Editing an antibody Fv against a putative quinol monooxygenase

The surface this antibody covers is mostly helical, with small and aromatic side chains lying among charged ones. It belongs to a putative quinol monooxygenase from an uncultured Oscillibacter sp., and the sequence may represent just one domain. All structures and binding outcomes here are computed by a model, and none is measured.

Target: MIILHVSYTLKDPRQRSFFCAALAEEGVLSATRREEGCREYRLFFPADREEEAFLLEIWDDPVSMAAHKATKQFYRLQELKTGYVLATAVKKYELPGIAH

Starting design: VH: QVQLQQPGAELVRPGASVKLSCKASGYTSTPAALNWFKQRPDQGLEWIGRIFTKLGVVHYNQKFKDKAILTVDRSSSTAYMQLSSLTSEDSAVYYCTRSRYDIETGRLTDYWGQGTSVTVSS VL: DVVMTQTPLSLPVSLGDQASISCRSSQTLGKNNLFNNLHWYLQKPGQSPKLLIYKVSNRFSGVPDRFSGSGSGTDFTLKISRVEAEDLGVYFCSQALFFPITFGGGTKLEIK

Predicted complex (target, then binder):
């Protein structure tokens, strides 16, 4: 089981809600949640950092994550990040999980 | 199908304000985002901003942040753009638009209102 | 802002001719070929703009196959293989990768 803590630093803190709403409205979040092996895909606003958005990802295994990176929703996220995101930081945690 | 209804023309005096409407006809319960564009013959098309109708969150073009206010009335499915401190430079056609790409089907929808011609005259 | 430069400003043609319209952006419209975020619109007199081509080469629903788009990076082209009377009007390119969204100045396709 793989957990990703993804922190986005926005180019403009005033656009954080926009960026997150765009991901929801365009179906990026819902399409990702329906992928095989996706256990969690959720955006949060850190209470004390208005310039940041946090994405929690939980995947079954590396195969599911590799498949995710070839999807239309993944490429659309990368495209939206070009307009809104200054920097992306990822922390990866690997835990024993059910192999399937 | 979603259709975007805009009034055809508005005549206004310099220094006044005007509130332009964009009414969605046809049913949708999904959150929607609307863009607004300004078109002048000598300046082409300019993006003013975008509003998400469910949350009321707005992203302005910095050029228009002190000129335009985007709002929505969810009960009437109507979006509004208020233009303030009008000058002859604000005389233009203003469009509201809705575009949506469905990631699952690969279908794109692209709806434009017919535009409102704003004339600022002394 | 990303500046979109269209050439020519006016393109006189005879019906049945091939037409070609160029659009150049002041910066790359994608980090690679995956984000080629360049769109084409046609505006006929008295009408709102209508989408023809999105993301360089994808024809919008109902757009005839005589329209084709190509290009990458900063240089993009719209081609009409056989111009028909319904194709006359002003063509705009646009980009929505960077904010603000920006448009080219337009190319008027008109009869000689």
């Amino acid at each position: 089981m793989i957990i990703l803590h993804v922190s986005y630093t926005l180019k403009d803190p005033r656009q954080r809600s926009f960026f997150c709403a765009a991901l929801a409205e365009e179906g990026v979040l819902s399409a990702t949640r329906r992928e095989e092996g996706c256990r969690e895909y959720r955006l949060f606003f850190p209470a004390d950092r208005e310039e940041e958005a946090f994405l929690l990802e939980i995947w079954d295994d590396p195969v599911s994550m590799a498949a995710h990176k070839a999807t239309k929703q993944f490429y659309r996220l990368q495209e939206l990040k070009t307009g809104y995101v200054l920097a992306t930081a990822v922390k990866k945690y690997e835990l024993p999980g059910i192999a399937h | 199908q979603v259709q975007l209804q805009q009034p055809g023309a508005e005549l206004v005096r310099p220094g006044a304000s005007v509130k332009l409407s964009c009414k969605a006809s046809g049913y949708t319960s999904t959150p929607a985002a609307l863009n607004w564009f300004k078109q002048r013959p000598d300046q082409g098309l300019e993006w003013i901003g975008r509003i998400f109708t469910k949350l009321g969150v707005v992203h302005y073009n910095q050029k228009f942040k002190d000129k335009a206010i985007l709002t929505v009335d969810r009960s009437s499915s109507t979006a509004y753009m208020q233009l303030s401190s009008l000058t002859s430079e604000d005389s233009a056609v203003y469009y509201c638009t809705r575009s949506r790409y469905d990631i699952e089907t690969g279908r794109l929808t692209d709806y434009w209102g017919q535009g409102t011609s704003v004339t600022v005259s002394s | 802002d990303v500046v979109m430069t269209q050439t020519p400003l006016s393109l006189p043609v005879s019906l049945g001719d091939q037409a070609s319209i160029s659009c150049r952006s002041s910066q790359t419209l994608g980090k690679n070929n995956l984000f080629n975020n360049l769109h084409w619109y046609l505006q006929k007199p008295g009408q709102s703009p209508k989408l023809l081509i999105y993301k360089v080469s994808n024809r919008f629903s109902g757009v005839p196959d005589r329209f084709s788009g190509s290009g990458s990076g900063t240089d993009f082209t719209l081609k009409i293989s056989r111009v028909e009377a319904e194709d006359l009007g002003v063509y705009f390119c646009s980009q929505a990768l960077f904010f603000p969204i920006t448009f080219g100045g337009g190319t008027k396709l008109e009869i000689k």

Numbering is sequential along each chain and follows no antibody scheme. Antibody residues are marked VH or VL, and unmarked residues are the target's. Each new design is made from, and compared with, the best so far, called the working design.

If only edits that improve binding are worth keeping, does VL F99P qualify? It does; predicted binding goes up. In CDR-L3, proline packs against Gly83 and Tyr84 just as phenylalanine did, so a large ring appears unnecessary. VH Leu55 also gains a backbone hydrogen bond to Glu25, and VH Val57 reaches Ala21. Proline restricts the backbone and may help seat the antibody. This becomes the working design.

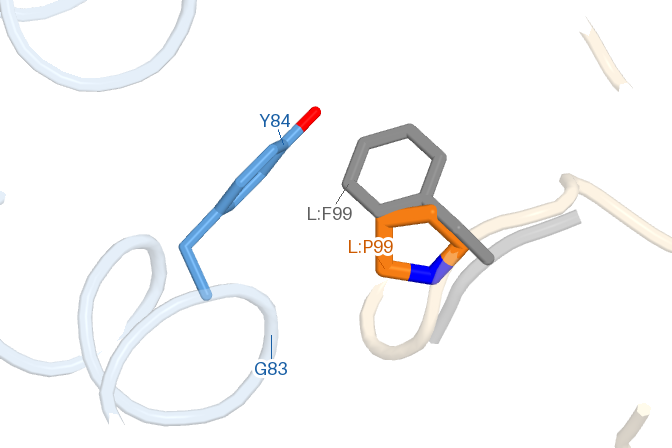
VL F99P beside Gly83 and Tyr84, with the old side chain gray, the new one orange and target residues blue. Throughout, dashed lines are the polar contacts of just the one model drawn; the text follows the consensus of the predictions, so the two can differ.

Is the pair VH F52A and I103H neutral for binding? No, it is predicted to be highly detrimental, and the model cannot place the antibody reliably. VH Phe52 in CDR-H2 covered Phe18, Ala21, Ala22 and Glu25, while VH Ile103 in CDR-H3 lay against Gly27, Val28 and Gln73. Alanine removes a broad hydrophobic face and histidine adds polarity, and either could be responsible.

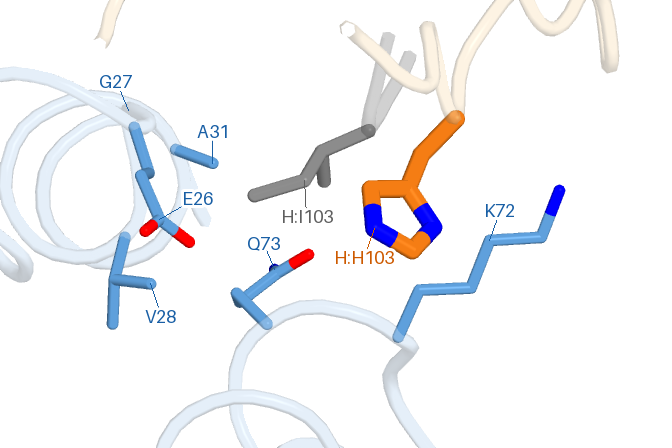
VH I103H, overlaid on the earlier pose, near Gly27, Val28 and Gln73.

Do VH T53I and G106D leave binding intact? No, they impair predicted binding. The aspartate in CDR-H3 forms a salt bridge with Lys72, which glycine only grazed. However, the isoleucine in CDR-H2 loses threonine's faint contact with Glu25, and the bond from VH Leu55 to Glu25 disappears. A new salt bridge, even with other contacts gained, does not guarantee a better interface.

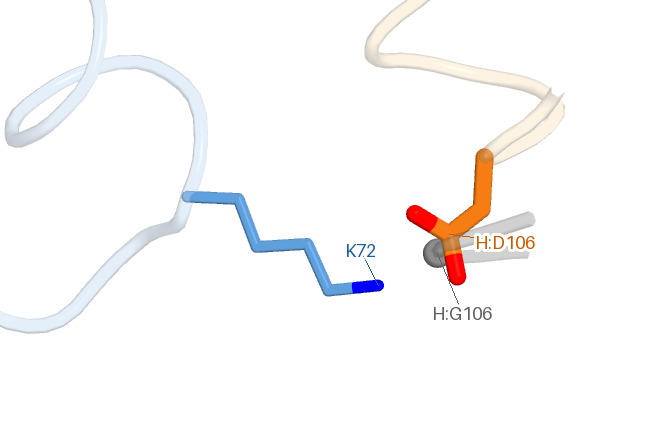
VH G106D with Lys72.

Do VH K54R, L55F and V57I, together with VL L97Q, improve affinity? No, predicted affinity drops steeply, with no dependable pose. The VH edits alter a stretch of CDR-H2 that met Ser17, Phe18, Ala21 and Glu25. Glutamine puts a polar amide where VL Leu97 packed against Glu79 and Thr82. With both sides of the interface changed, no single edit can be blamed.

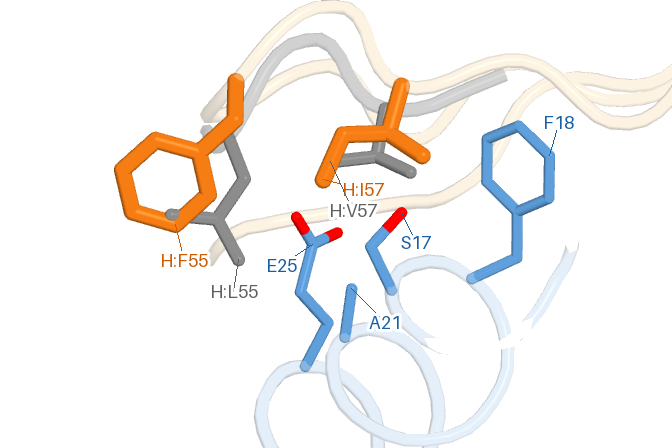
VH V57I and L55F near Ser17, Phe18, Ala21 and Glu25.

Do VH F52I, H59V and I103H, plus VL L97H, earn a place? They don't; predicted binding falls sharply, and the placement is uncertain. All four replace packing residues. VH position 52 loses its ring, and valine cannot supply the side-chain hydrogen bond that VH His59 made to Tyr84 while resting against Gln15 and Phe18.

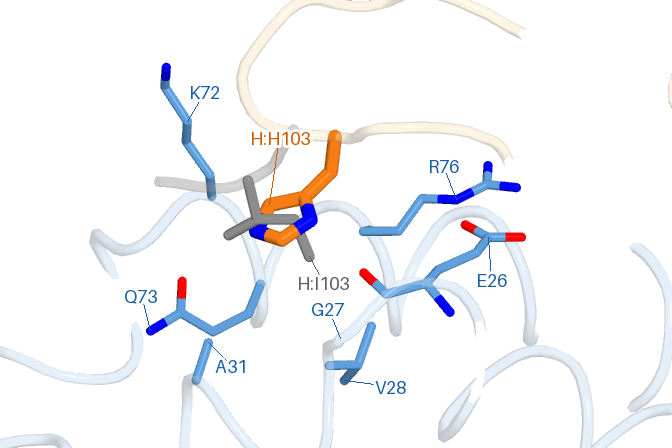
VH I103H near Val28, Gln73 and Arg76.

Are VH F52Y and K54R, with VL G30N and K31P, a neutral set? No, they are predicted to be beneficial. Tyrosine keeps the ring on Phe18, Ala22 and Glu25 and adds a hydrogen bond to Glu26, whose carboxylate suits a hydroxyl partner. Where lysine brushed Glu25, VH Arg54 packs against it and makes a backbone hydrogen bond, and VH Thr53 gains one too. In CDR-L1, the asparagine has no lasting contact and the proline just grazes Thr82. The tighter hold on the two glutamates is the likeliest explanation, though no edit is isolated. All four are carried forward.

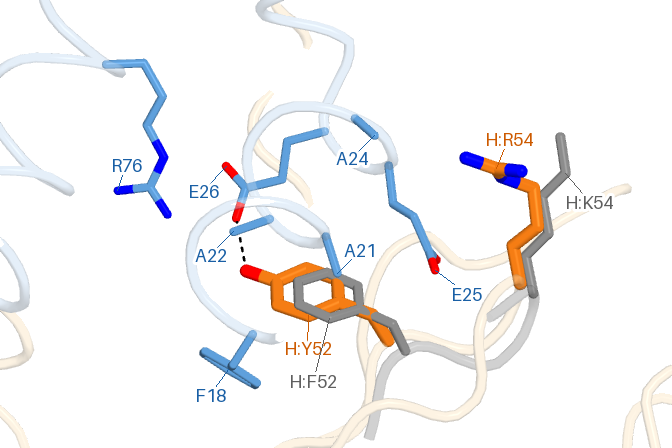
VH F52Y and K54R with Phe18, Ala22, Glu25 and Glu26.

Does binding survive VH Y52L and L55V combined with VL L97N and F98W? No, it is severely impaired in the prediction, which settles on no trustworthy pose. Leucine lacks the ring and hydroxyl of VH Tyr52, and valine shortens the side chain that lay on Ala21 and Glu25. The CDR-L3 edits change both residues packed against Thr82, so several losses may add up.

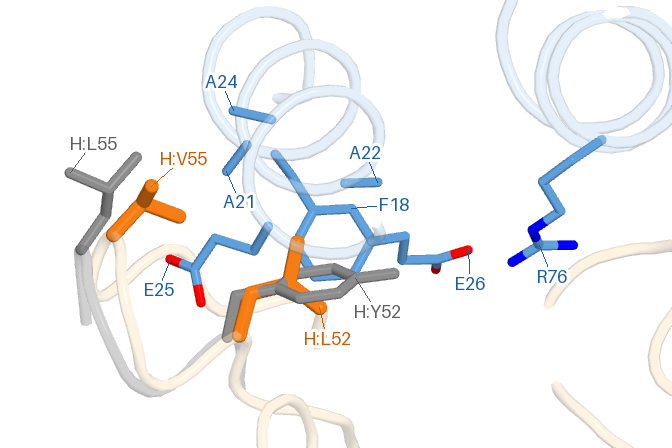
VH Y52L and L55V, overlaid on the earlier pose, near Phe18, Ala21, Glu25 and Glu26.

Would VH L55F with VL L97K raise affinity? No, expected affinity plunges, and the pose is unreliable. Phenylalanine enlarges the side chain over Ala21 and Glu25. Lysine might seem a match for Glu79, but leucine was packing there and on Thr82, which a flexible, charged chain may do poorly. This design alone cannot separate the two effects.

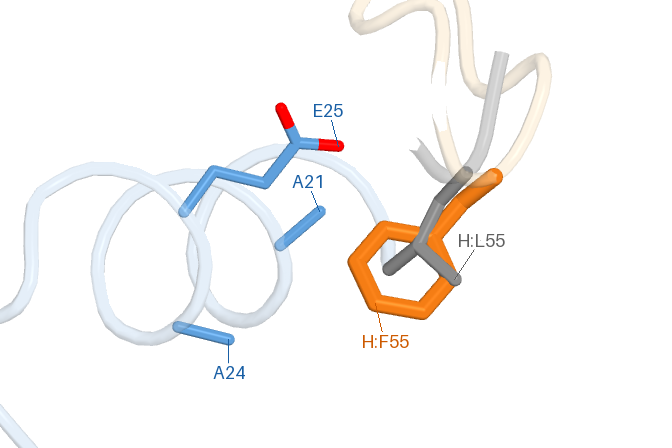
VH L55F near Ala21, Ala24 and Glu25.

Does VL A96G make the cut as an improvement? It doesn't; predicted binding is about flat. Neither residue makes steady contact with the target from this CDR-L3 position, so the methyl group seems to matter little. The alanine stays.

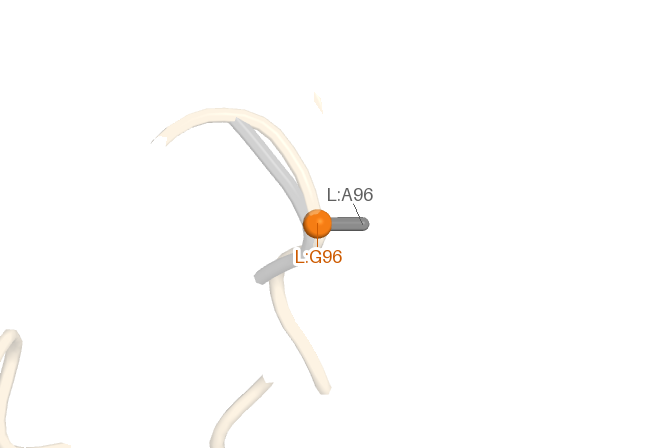
VL A96G, with no target residue close enough to draw.

Is it neutral to combine VH Y52I, L55I and V58I with VL F35L? No, the predicted effect is detrimental, and the pose shifts. VH Ile52 only skims Ala21 and Glu25, without the bond to Glu26. VH positions 55 and 58 have no steady contact, and the backbone bonds from VH residues 53 to 55 to Glu25 are gone. VL Leu35 packs on Glu79 and Thr82, where phenylalanine met Gln78 and Glu79. New contacts elsewhere apparently cannot make up for the loosened CDR-H2.

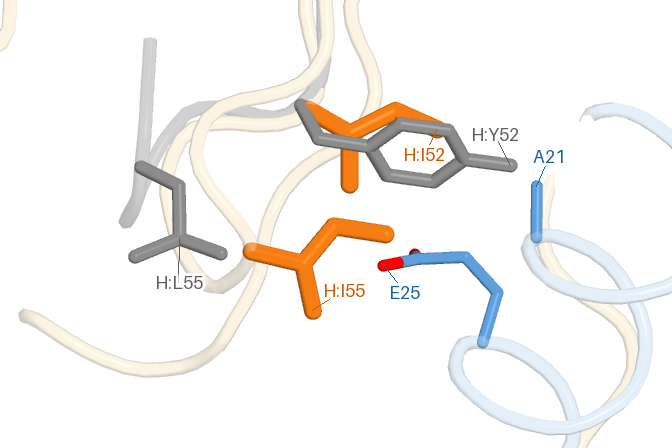
VH Y52I and L55I near Ala21 and Glu25, with the old binder overlaid on the new pose.

Does VH V57L leave binding intact? No, predicted binding suffers badly. Leucine still touches Ser17 and Phe18 but loses Ala21, and both VH Arg50 and VH Tyr52 come off Phe18. Although VH Arg98 gains a salt bridge to Glu25, the longer side chain seems to disturb the packing around Phe18.

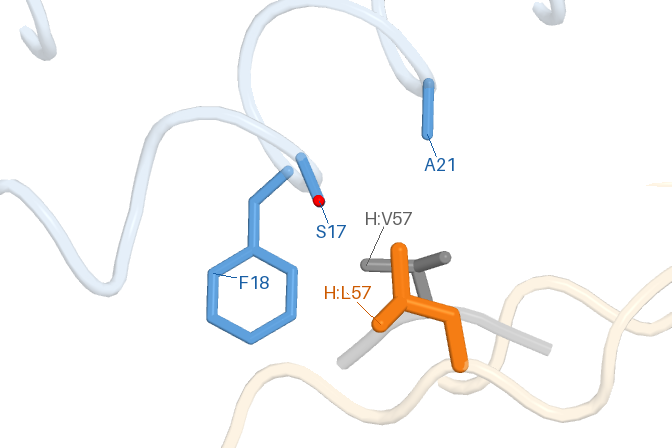
VH V57L with Ser17, Phe18 and Ala21.

Do VH L55F and I103Y improve affinity? Yes, predicted affinity rises. Isoleucine touched Val28 and Gln73, whereas tyrosine also covers Gly27, Ala31 and Lys72, probably because small target side chains leave room for a flat ring. VH Phe55 preserves the packing on Ala21 and Glu25 and the backbone bond, though VH Val57 loses Ala21. The credit belongs to the pair, and both enter the working design. Since VH L55F is tolerated here, VL L97K becomes the likelier cause of the earlier drop with it.

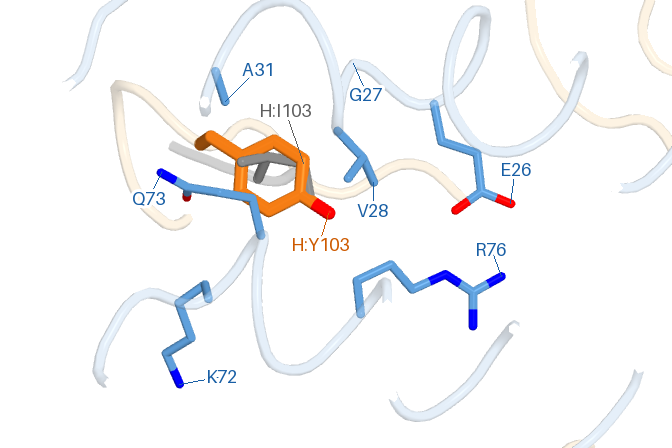
VH I103Y with Gly27, Val28, Ala31, Lys72 and Gln73.

On this new background, does VH V57L qualify for keeping? It doesn't; predicted binding goes far down. Leucine meets Ser17 and Phe18 as valine did, but VH Tyr52 loses its packing and hydrogen bond with Glu26. On both backgrounds, the extra carbon appears to unsettle this neighbor.

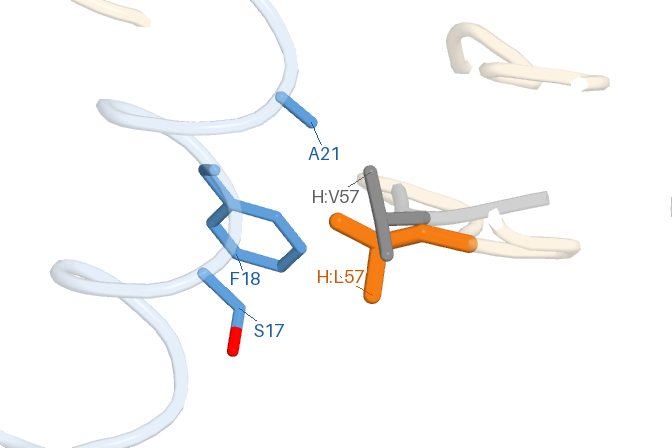
VH V57L with Ser17, Phe18 and Ala21.

Is VL L29R a neutral edit? No, it is computed to be very harmful. Neither side chain has a steady target contact, and the small changes elsewhere, such as VL Pro99 leaving Gly83, do not explain so large a drop. The leucine may support CDR-L1 from within, a role that charged arginine would fill poorly.

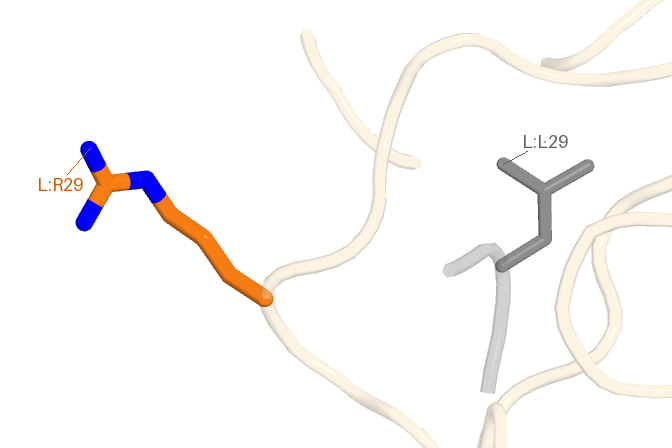
VL L29R, with the old binder overlaid on the new pose and no target residue close enough to draw.

Is binding preserved with VH Y52H and VL N32L? No, the model predicts a major loss and finds no convincing pose. VL Asn32 made no steady contact, whereas VH Tyr52 spanned Phe18, Ala21, Ala22, Glu25 and Glu26. The smaller, more polar histidine ring probably cannot cover that patch, although an effect of the leucine on CDR-L1 is not excluded.

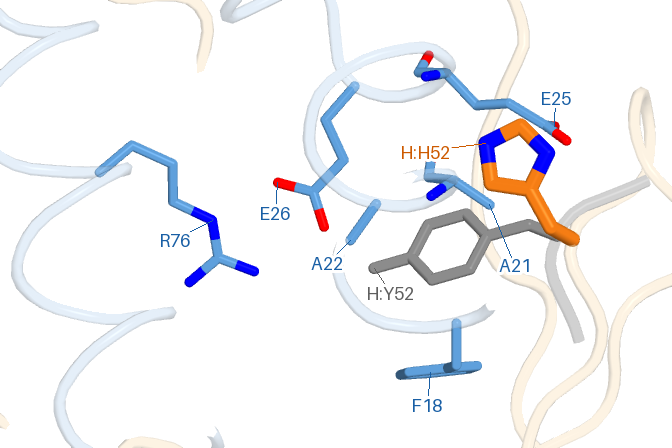
VH Y52H, overlaid on the earlier pose, near Phe18, Ala22 and Glu26.

Does VH R50D increase affinity? No, predicted affinity falls a long way. The arginine in CDR-H2 packs on Phe18 and sits near Arg76, so reversing its charge looks attractive. Aspartate still touches Phe18 but forms no salt bridge with Arg76, and VH Phe55 loses its backbone bond to Glu25. Arginine's long side chain may be worth more to local packing than the repulsion costs.

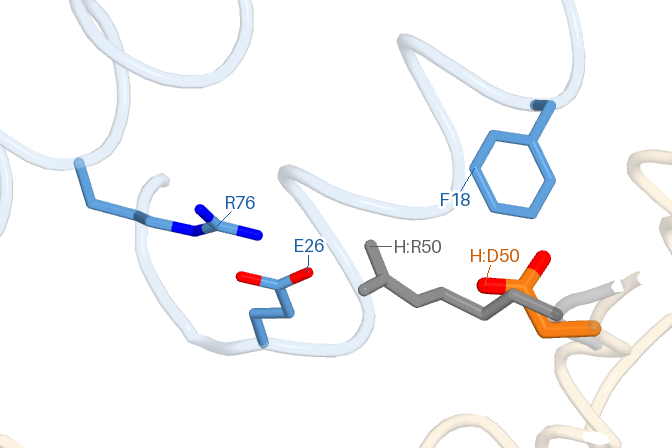
VH R50D with Phe18, Glu26 and Arg76.

Are VH H59L and VL L97Y worth keeping? They aren't; predicted binding is much weaker. Leucine retains Phe18 but gives up histidine's contact with Gln15 and its packing and hydrogen bond with Tyr84. Tyrosine hydrogen-bonds to Thr82 but leaves Glu79, and VL Pro99 comes away from Gly83 and Tyr84. Together the edits seem to release this edge of the site.

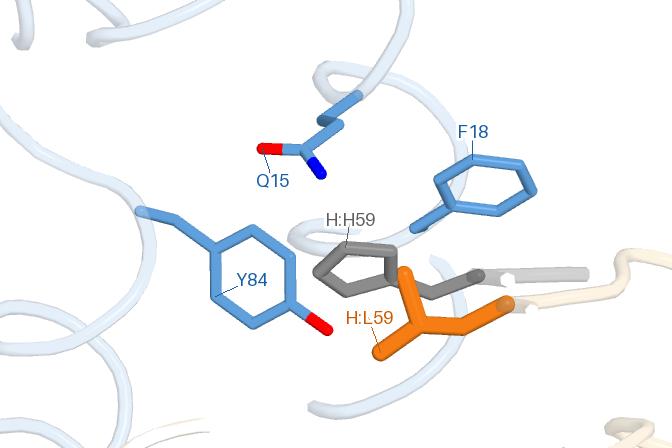
VH H59L with Gln15, Phe18 and Tyr84.

The best design overall is the one that introduced VH L55F and I103Y. It also carries VH F52Y and K54R and VL G30N, K31P and F99P. Its modelled interface is confident, and it is predicted to bind far better than the start.

Final design: VH: QVQLQQPGAELVRPGASVKLSCKASGYTSTPAALNWFKQRPDQGLEWIGRIYTRFGVVHYNQKFKDKAILTVDRSSSTAYMQLSSLTSEDSAVYYCTRSRYDYETGRLTDYWGQGTSVTVSS VL: DVVMTQTPLSLPVSLGDQASISCRSSQTLNPNNLFNNLHWYLQKPGQSPKLLIYKVSNRFSGVPDRFSGSGSGTDFTLKISRVEAEDLGVYFCSQALFPPITFGGGTKLEIK

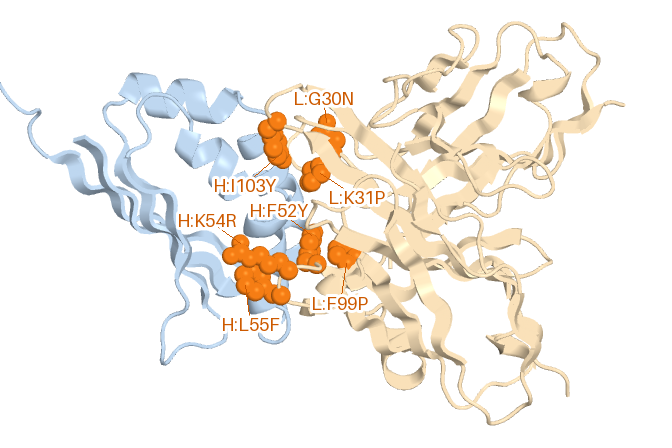
The final complex, with the target pale blue, the binder pale orange and side chains that differ from the start as orange spheres.

Against this target, the predictions favor a CDR-H2 fitted closely to the surface from Ser17 to Glu26. They favor tyrosine at VH 52, with its ring on Phe18 and the two alanines and a hydrogen bond to Glu26, while VH Thr53, Arg54 and Phe55 hold Glu25 through backbone bonds. VH 57 calls for compact valine, and VH 50 for arginine despite the nearby Arg76. VH His59 supplies both packing and a hydrogen bond at Tyr84.

Elsewhere, the predictions favor tyrosine at VH 103 over Gly27, Val28 and Ala31, leucine at VL 97 against Glu79 and Thr82, and proline at VL 99 against Gly83 and Tyr84. The salt bridges from VH Glu104 to Arg34 and VL Lys55 to Glu79 persist, but are never tested by an edit.

The clearest edits to avoid are VH V57L, VH R50D and VL L29R, each predicted to be very costly alone. Smaller side chains at VH 52 and replacements for VL Leu97 also fare poorly, though always alongside other edits.